# Minibinder design against a rubrerythrin diiron-binding domain-containing protein

The target is a rubrerythrin diiron-binding domain-containing protein from unclassified Gammaproteobacteria.

Target sequence: MQKIPSYVQSLNNLANAELGGQQLFEKWAEKTSNIKLRDVLRFVAVREAEHSWAFRKRLEELGFCMETSPNPAVKKLKRLMASRATDEEKFQAFGIGVKSKSPDGPDGLLRLLADTSIDPQTGSLLGRFICEERDSGRRLVKAYRALKREQNRKKK

Starting binder: DEPPDNVRVEVLLHNPQAGRLNILVIIDVPAEVLDDPAAVEAAKRVGLREARKIARRLGYEFVSSSALKIPQDDGKASLDVEAVFRLPPSAR

Folding the sequences together gives this model.
Amino acid sequence: MQKIPSYVQSLNNLANAELGGQQLFEKWAEKTSNIKLRDVLRFVAVREAEHSWAFRKRLEELGFCMETSPNPAVKKLKRLMASRATDEEKFQAFGIGVKSKSPDGPDGLLRLLADTSIDPQTGSLLGRFICEERDSGRRLVKAYRALKREQNRKKK
Amino acid sequence: DEPPDNVRVEVLLHNPQAGRLNILVIIDVPAEVLDDPAAVEAAKRVGLREARKIARRLGYEFVSSSALKIPQDDGKASLDVEAVFRLPPSAR
């Protein structure tokens, strides 16, 4: 009798959420004219893509296939990211802390890591990604602050 | 009973077990509409009516909505409205 680990659905949700994050930051990077912001967005998008692929691979190693699960927030925001909205408007749509507003942000990963049934390989993956998610958040906040400083300088 | 030509309705999430339904209403408008609060509210009202038709057929009740202004190329824009619905506990 095959027993499904309690965290399989969570891994699937994370894989989809990270793929969504990649898509949002890629669309935004394509539209922005701010070169420094574009570099940050591309870096974070690559990181999101790595996380999505790692969770997908882990699901397959555990004997499961990733199931596509459309994320309503991603679908809604994707149209904004691909539009002519300003970088300020795009930051504000995320609340400048996109990951801190999501239930799947760093706190979500910590709650999943607390599941005592998680195997060591999955646990190691989650531990690394918590650190990387926090670093991505810091980079995005720094990029927002730089944008605000530039806007304030031009008002003078 | 077809929606207006400038309104598109998409189901973002339908989970009957959790009693959740989220509908995206995309309302195409001229770009200048985005700067006119009364025109925005009028467009939102028309679009939400279409989403409520779908929810009513499925037995879901309106909870809330939120809107994003989406400027596009060539003097075009949209108002993207997310309508959130819930299935009453008695209908689950």
């Amino acid at each position: 009798m095959q027993k499904i680990p309690s965290y399989v659905q969570s891994l699937n949700n994370l894989a989809n959420a990270e793929l969504g994050g990649q898509q949002l930051f890629e669309k935004w990077a394509e539209k922005t004219s701010n070169i420094k912001l574009r570099d940050v967005l591309r870096f974070v998008a690559v990181r999101e893509a790595e996380h999505s692929w790692a969770f997908r691979k882990r699901l397959e190693e555990l004997g499961f296939c990733m199931e596509t699960s459309p994320n309503p927030a991603v679908k809604k925001l994707k149209r904004l990211m691909a539009s002519r909205a300003t970088d300020e408007e795009k930051f504000q749509a995320f609340g400048i802390g996109v990951k801190s507003k999501s239930p799947d942000g760093p706190d979500g990963l910590l709650r999943l890591l607390a599941d005592t049934s998680i195997d060591p390989q999955t646990g190691s993956l989650l531990g690394r990604f918590i650190c990387e998610e926090r670093d991505s958040g810091r980079r995005l906040v720094k990029a927002y602050r730089a944008l605000k400083r530039e806007q304030n300088r031009k008002k003078k | 009973d077809e929606p207006p030509d400038n309104v598109r309705v998409e189901v973002l999430l339908h989970n009957p077990q959790a009693g959740r339904l989220n509908i995206l209403v995309i309302i195409d408008v001229p770009a200048e509409v985005l700067d006119d609060p009364a025109a925005v509210e009028a467009a939102k009202r028309v679009g939400l009516r279409e989403a409520r038709k779908i929810a009513r057929r499925l037995g879901y009740e309106f909870v809330s909505s939120s809107a994003l202004k989406i400027p596009q190329d060539d003097g075009k824009a949209s108002l993207d409205v997310e309508a959130v619905f819930r299935l009453p506990p008695s209908a689950r």

All structures and binding effects described here are predicted by computation rather than measured in the lab.

## The binder's first two strands

L24T is expected to be a weaker binder than the starting design. Leu24, on the binder's second strand, only grazes target Arg79, and threonine makes no lasting contact. Binder Leu68 and Asp73 gain packing against target Leu80 and Arg84, but the shorter, more polar side chain may leave the interface less well filled. Leucine stays.

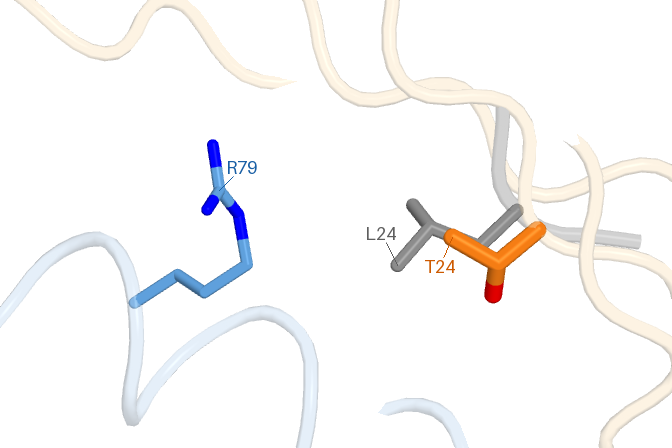
L24T near target Arg79, with the old side chain in gray, the new one in orange and target residues in blue. Dashes in these pictures mark polar contacts in a single prediction; the text goes by what most predictions agree on, which may be fewer bonds.

With L13Y, a stronger binder is expected. On the first strand, both leucine and tyrosine rest against target Pro72. Aromatic rings stack well on proline, which may explain the gain. This design becomes the baseline.

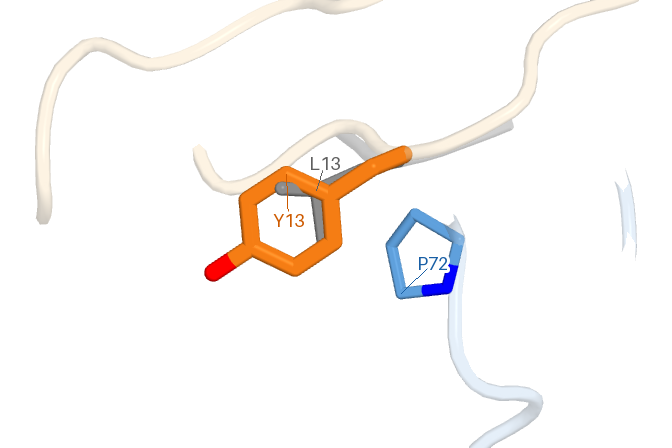
L13Y beside target Pro72.

## Acidic residues facing the target helix

E82W is expected to be a much weaker binder. Glu82, on the binder's fourth strand, packs against target Lys76 and forms a salt bridge with it. Tryptophan replaces that charge with bulk, and the complex can no longer be modelled reliably. The mutation is dropped.

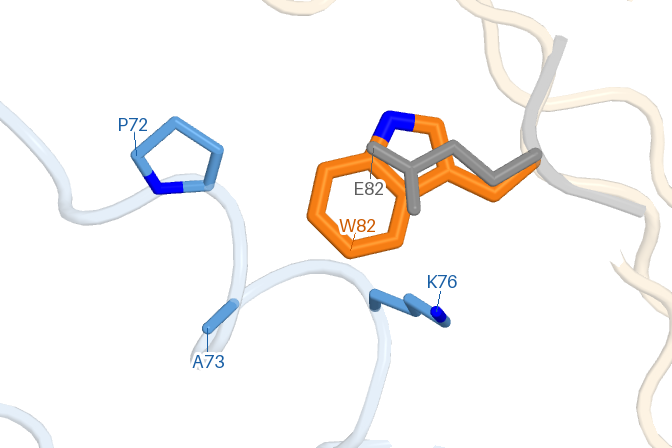
E82W, overlaid on the earlier pose, with target Pro72, Ala73 and Lys76.

For E10A/I26E/E82R, the expectation is a far weaker binder. In the baseline, Glu10 and Glu82 pair with target Lys75 and Lys76, while Ile26 lies against target Arg79. The mutant gives up both acids, points a positive charge toward Lys76 and has no dependable binding mode. Any of the three could contribute, and none is kept.

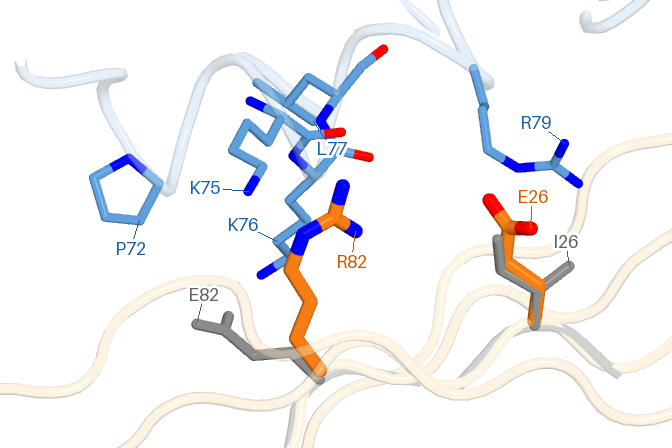
E82R and I26E, overlaid on the earlier pose, near target Lys75, Lys76 and Arg79.

D5E/D80E is expected to make a stronger binder. Position 5 lies in a loop with no lasting target contact before or after. On the fourth strand, Glu80 keeps the salt bridge to target Arg79 but loses the packing that aspartate had there. Binder Glu10 switches from target Lys75 to Arg79, and binder Ser78 loses its hydrogen bond to that arginine. Two acids around Arg79 may be favorable, though neither mutation is tested alone. Both enter the baseline.

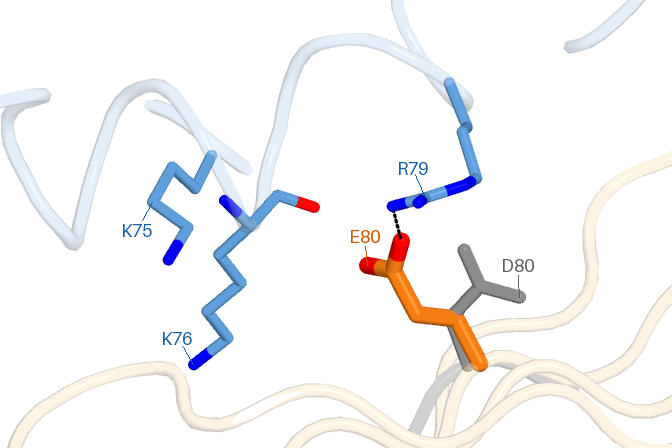
D80E with target Lys75, Lys76 and Arg79.

## The two ends of the contact patch

V11S/L12S is expected to be a much weaker binder. In the baseline, the backbone of Val11 hydrogen-bonds to target Lys75, and Leu12 covers target Pro72 and Lys75. Two serines strip hydrophobic surface from this stretch of the first strand, and the binder's placement becomes uncertain. The pair is set aside.

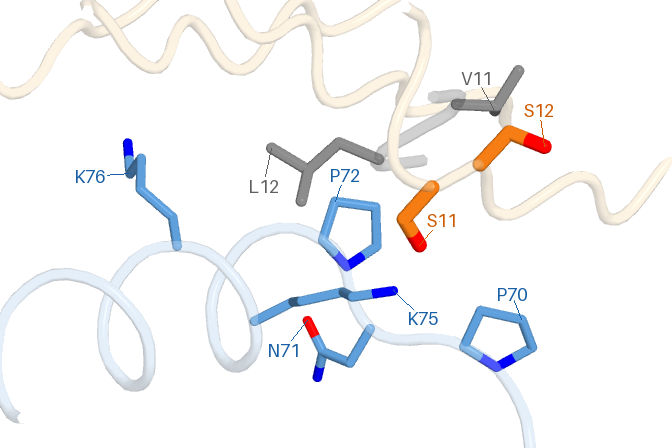
V11S and L12S near target Pro72, Lys75 and Lys76.

A far weaker binder is also expected from I70Y/D73W/E80D. On the third strand, Ile70 packs against target Arg79 and Leu80, and Asp73 forms a salt bridge with target Arg84. Glu80 pairs with Arg79. Two large rings could crowd this end of the site, and one displaces an acid, but the mutant gives no trustworthy complex in which to check. The baseline stands.

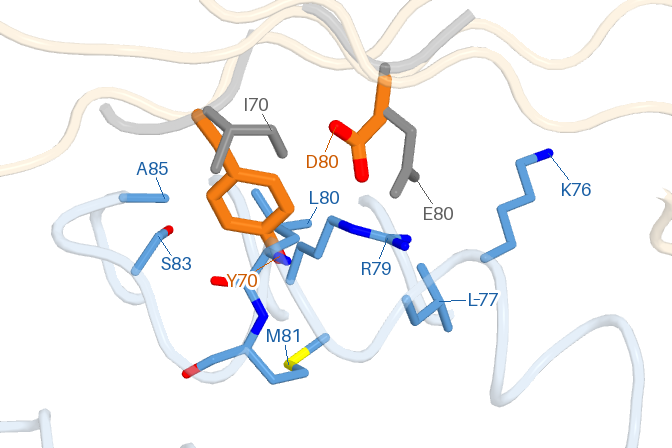
I70Y and E80D, overlaid on the earlier pose, near target Lys76, Arg79 and Leu80.

L12S alone is expected to be a much weaker binder, again with no reliable placement. Serine is probably too small and polar to replace leucine against target Pro72 and Lys75. This mutation could by itself account for the V11S/L12S result, and Leu12 is retained.

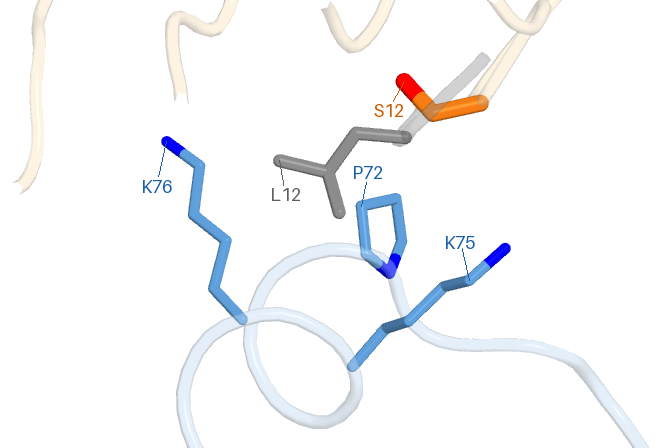
L12S with target Pro72, Lys75 and Lys76.

## Partners of target Lys76, Arg79 and Arg84

E82N is expected to give a far weaker binder, and its position on the target is unresolved. Asparagine is polar, but it is shorter than glutamate and cannot form the salt bridge with target Lys76. Since both a bulky and a small neutral replacement fare badly, the charge probably matters. Glu82 stays.

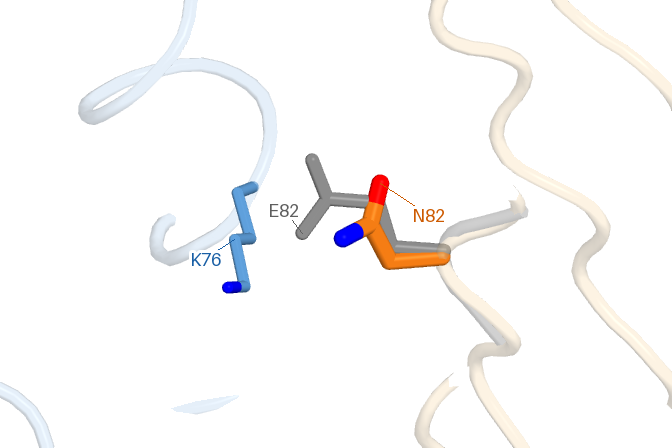
E82N, overlaid on the earlier pose, beside target Lys76.

With I26R, the design is expected to be a much weaker binder. Ile26, on the second strand, offers a nonpolar surface to target Arg79. An arginine here would bring like charges together, a plausible reason why no convincing complex emerges. Isoleucine is kept.

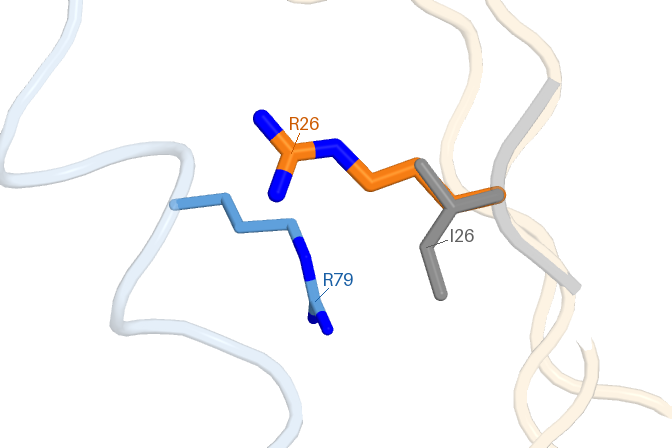
I26R, overlaid on the earlier pose, beside target Arg79.

E10I/V11T/P71K is likewise expected to be a far weaker binder. In the baseline, Glu10 pairs with target Arg79 and the Val11 backbone bonds to target Lys75. Pro71 packs against target Arg84 and Ala85 and shares a backbone hydrogen bond with Arg84. Removing an acid and adding a lysine probably suits this basic surface poorly, although the mutant's pose is too uncertain to separate the effects. All three are discarded.

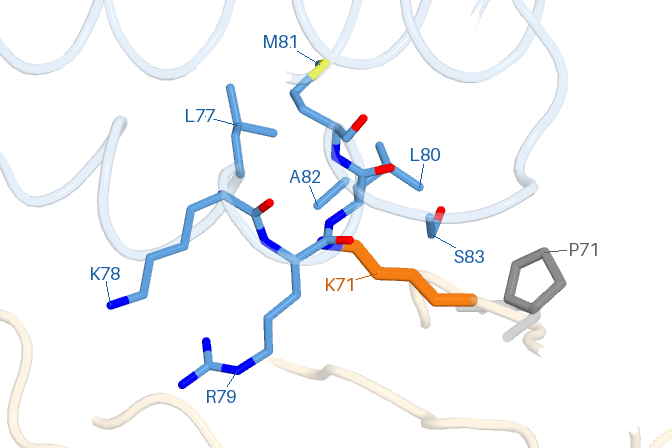
P71K, overlaid on the earlier pose, with target residues Leu77 through Ser83.

## Around target Lys75 and Arg79

E80D/S90G is expected to be a weaker binder. Asp80 keeps the salt bridge to target Arg79 and binder Ser78 regains its hydrogen bond there, but binder Glu10 loses its pairing with the arginine. Loop position 90 has no lasting target contact as either residue. The lost salt bridge may explain the decline, and the baseline is unchanged.

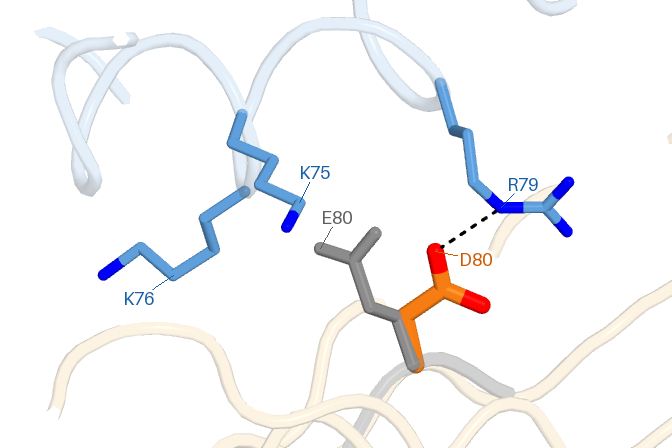
E80D with target Lys75, Lys76 and Arg79.

From A43L/E80D, a much weaker binder is expected. Asp80 packs against and pairs with target Arg79, and again the Ser78 bond returns while the Glu10 bridge disappears. Position 43, in the binder's second helix, makes no steady target contact either way. The contacts do not explain so large a drop; leucine might strain the binder's own fold. Neither mutation is adopted.

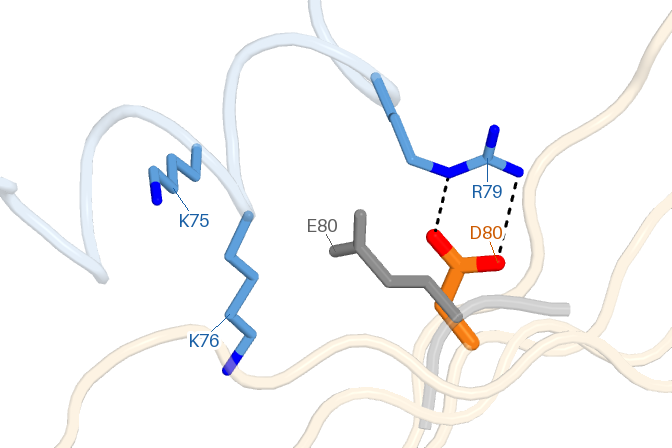
E80D near target Lys75, Lys76 and Arg79.

L12F/I26L is expected to be a far weaker binder. Phe12 still lies against target Pro72 and Lys75, and Leu26 against Arg79, but their neighbors shift. Binder Glu10 moves from Arg79 to Lys75, Val11 loses its backbone bond to Lys75, and Tyr13 leaves Pro72. Side-chain shape thus seems to matter as well as hydrophobicity. The baseline holds.

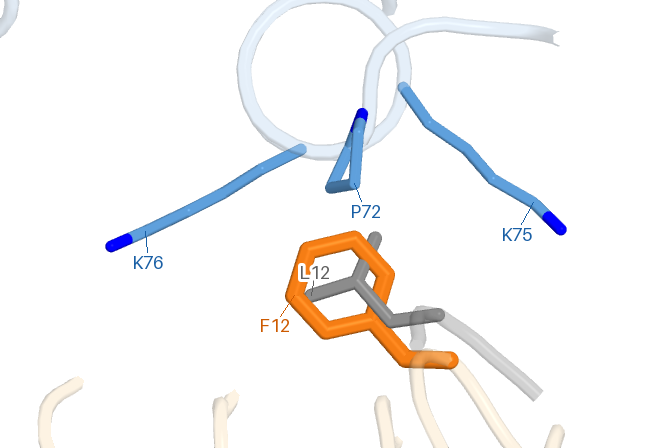
L12F with target Pro72, Lys75 and Lys76.

For E10F/L24A/I26K, a much weaker binder is expected, with no credible binding mode. Glu10 and Ile26 both contact target Arg79 in the baseline, and Leu24 brushes target Lys75, Lys76 and Arg79. The design removes an acid, shrinks a nonpolar side chain and places lysine by the arginine. Each could hurt, and none is carried forward.

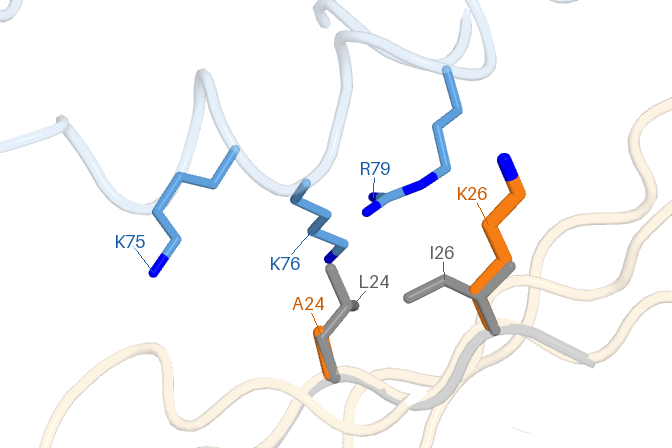
I26K and L24A, overlaid on the earlier pose, with target Lys75, Lys76 and Arg79.

V11S/E80D/S90G is expected to be a stronger binder. Ser11 packs against target Pro72 and Lys75, where valine made a backbone hydrogen bond to Lys75, and binder Leu12 loses contact with both. Binder Glu10 returns from Arg79 to Lys75, and Tyr13 gains target Ser69. Asp80 keeps its bridge to Arg79 and adds packing against Lys76, while Gly90 makes no lasting contact. Because E80D/S90G alone is predicted to weaken binding, V11S makes the difference in this background, perhaps by letting the first strand settle differently. All three mutations are kept.

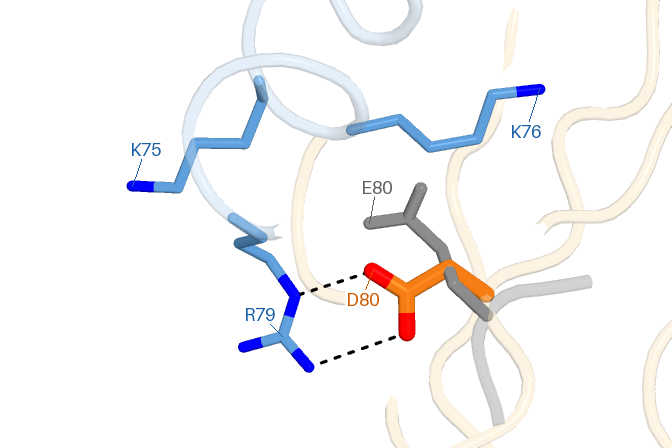
E80D alongside target Lys75, Lys76 and Arg79.

## The complete interface

The best design is V11S/E80D/S90G built on the preceding baseline. It differs from the start by D5E/V11S/L13Y/S90G, with position 80 back at aspartate. It is expected to be a much stronger binder than the starting design, and its interface is modelled with confidence.

Final binder: DEPPENVRVESLYHNPQAGRLNILVIIDVPAEVLDDPAAVEAAKRVGLREARKIARRLGYEFVSSSALKIPQDDGKASLDVEAVFRLPPGAR

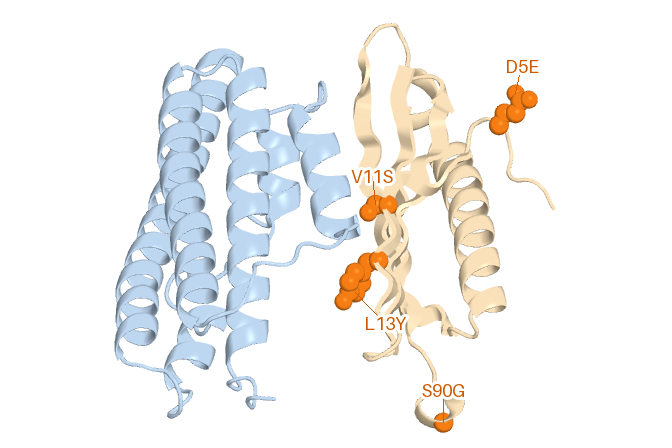
The whole final complex, with the target in pale blue, the binder in pale orange and side chains that differ from the start as orange spheres.

The predictions favor a binder sheet that meets the target's basic residues with acids: Glu10 for target Lys75, Glu82 for Lys76, Asp80 for Arg79 and Asp73 for Arg84. The evidence is most direct for Glu82. Position 80 accepts either acid, depending on the surrounding mutations.

Close packing supports these pairs. The predictions favor aromatic Tyr13 against target Ser69, Pro70 and Pro72, and small Ser11 against Pro72 and Lys75. Aliphatic side chains fill the middle, with Leu24 on target Pro72, Lys75 and Lys76, Ile26 on Arg79, and Leu68 and Ile70 on Leu80. Binder Pro71 holds the far end at target Arg84 and Ala85. Leu12 is best left in place, although its direct contacts are absent from the final model.

The predictions disfavor neutral replacements for Glu82, a positive charge at position 26, serine at 12 and threonine at 24. Added bulk at positions 12, 43, 70 and 73 also calls for caution, though it is tested only alongside other mutations.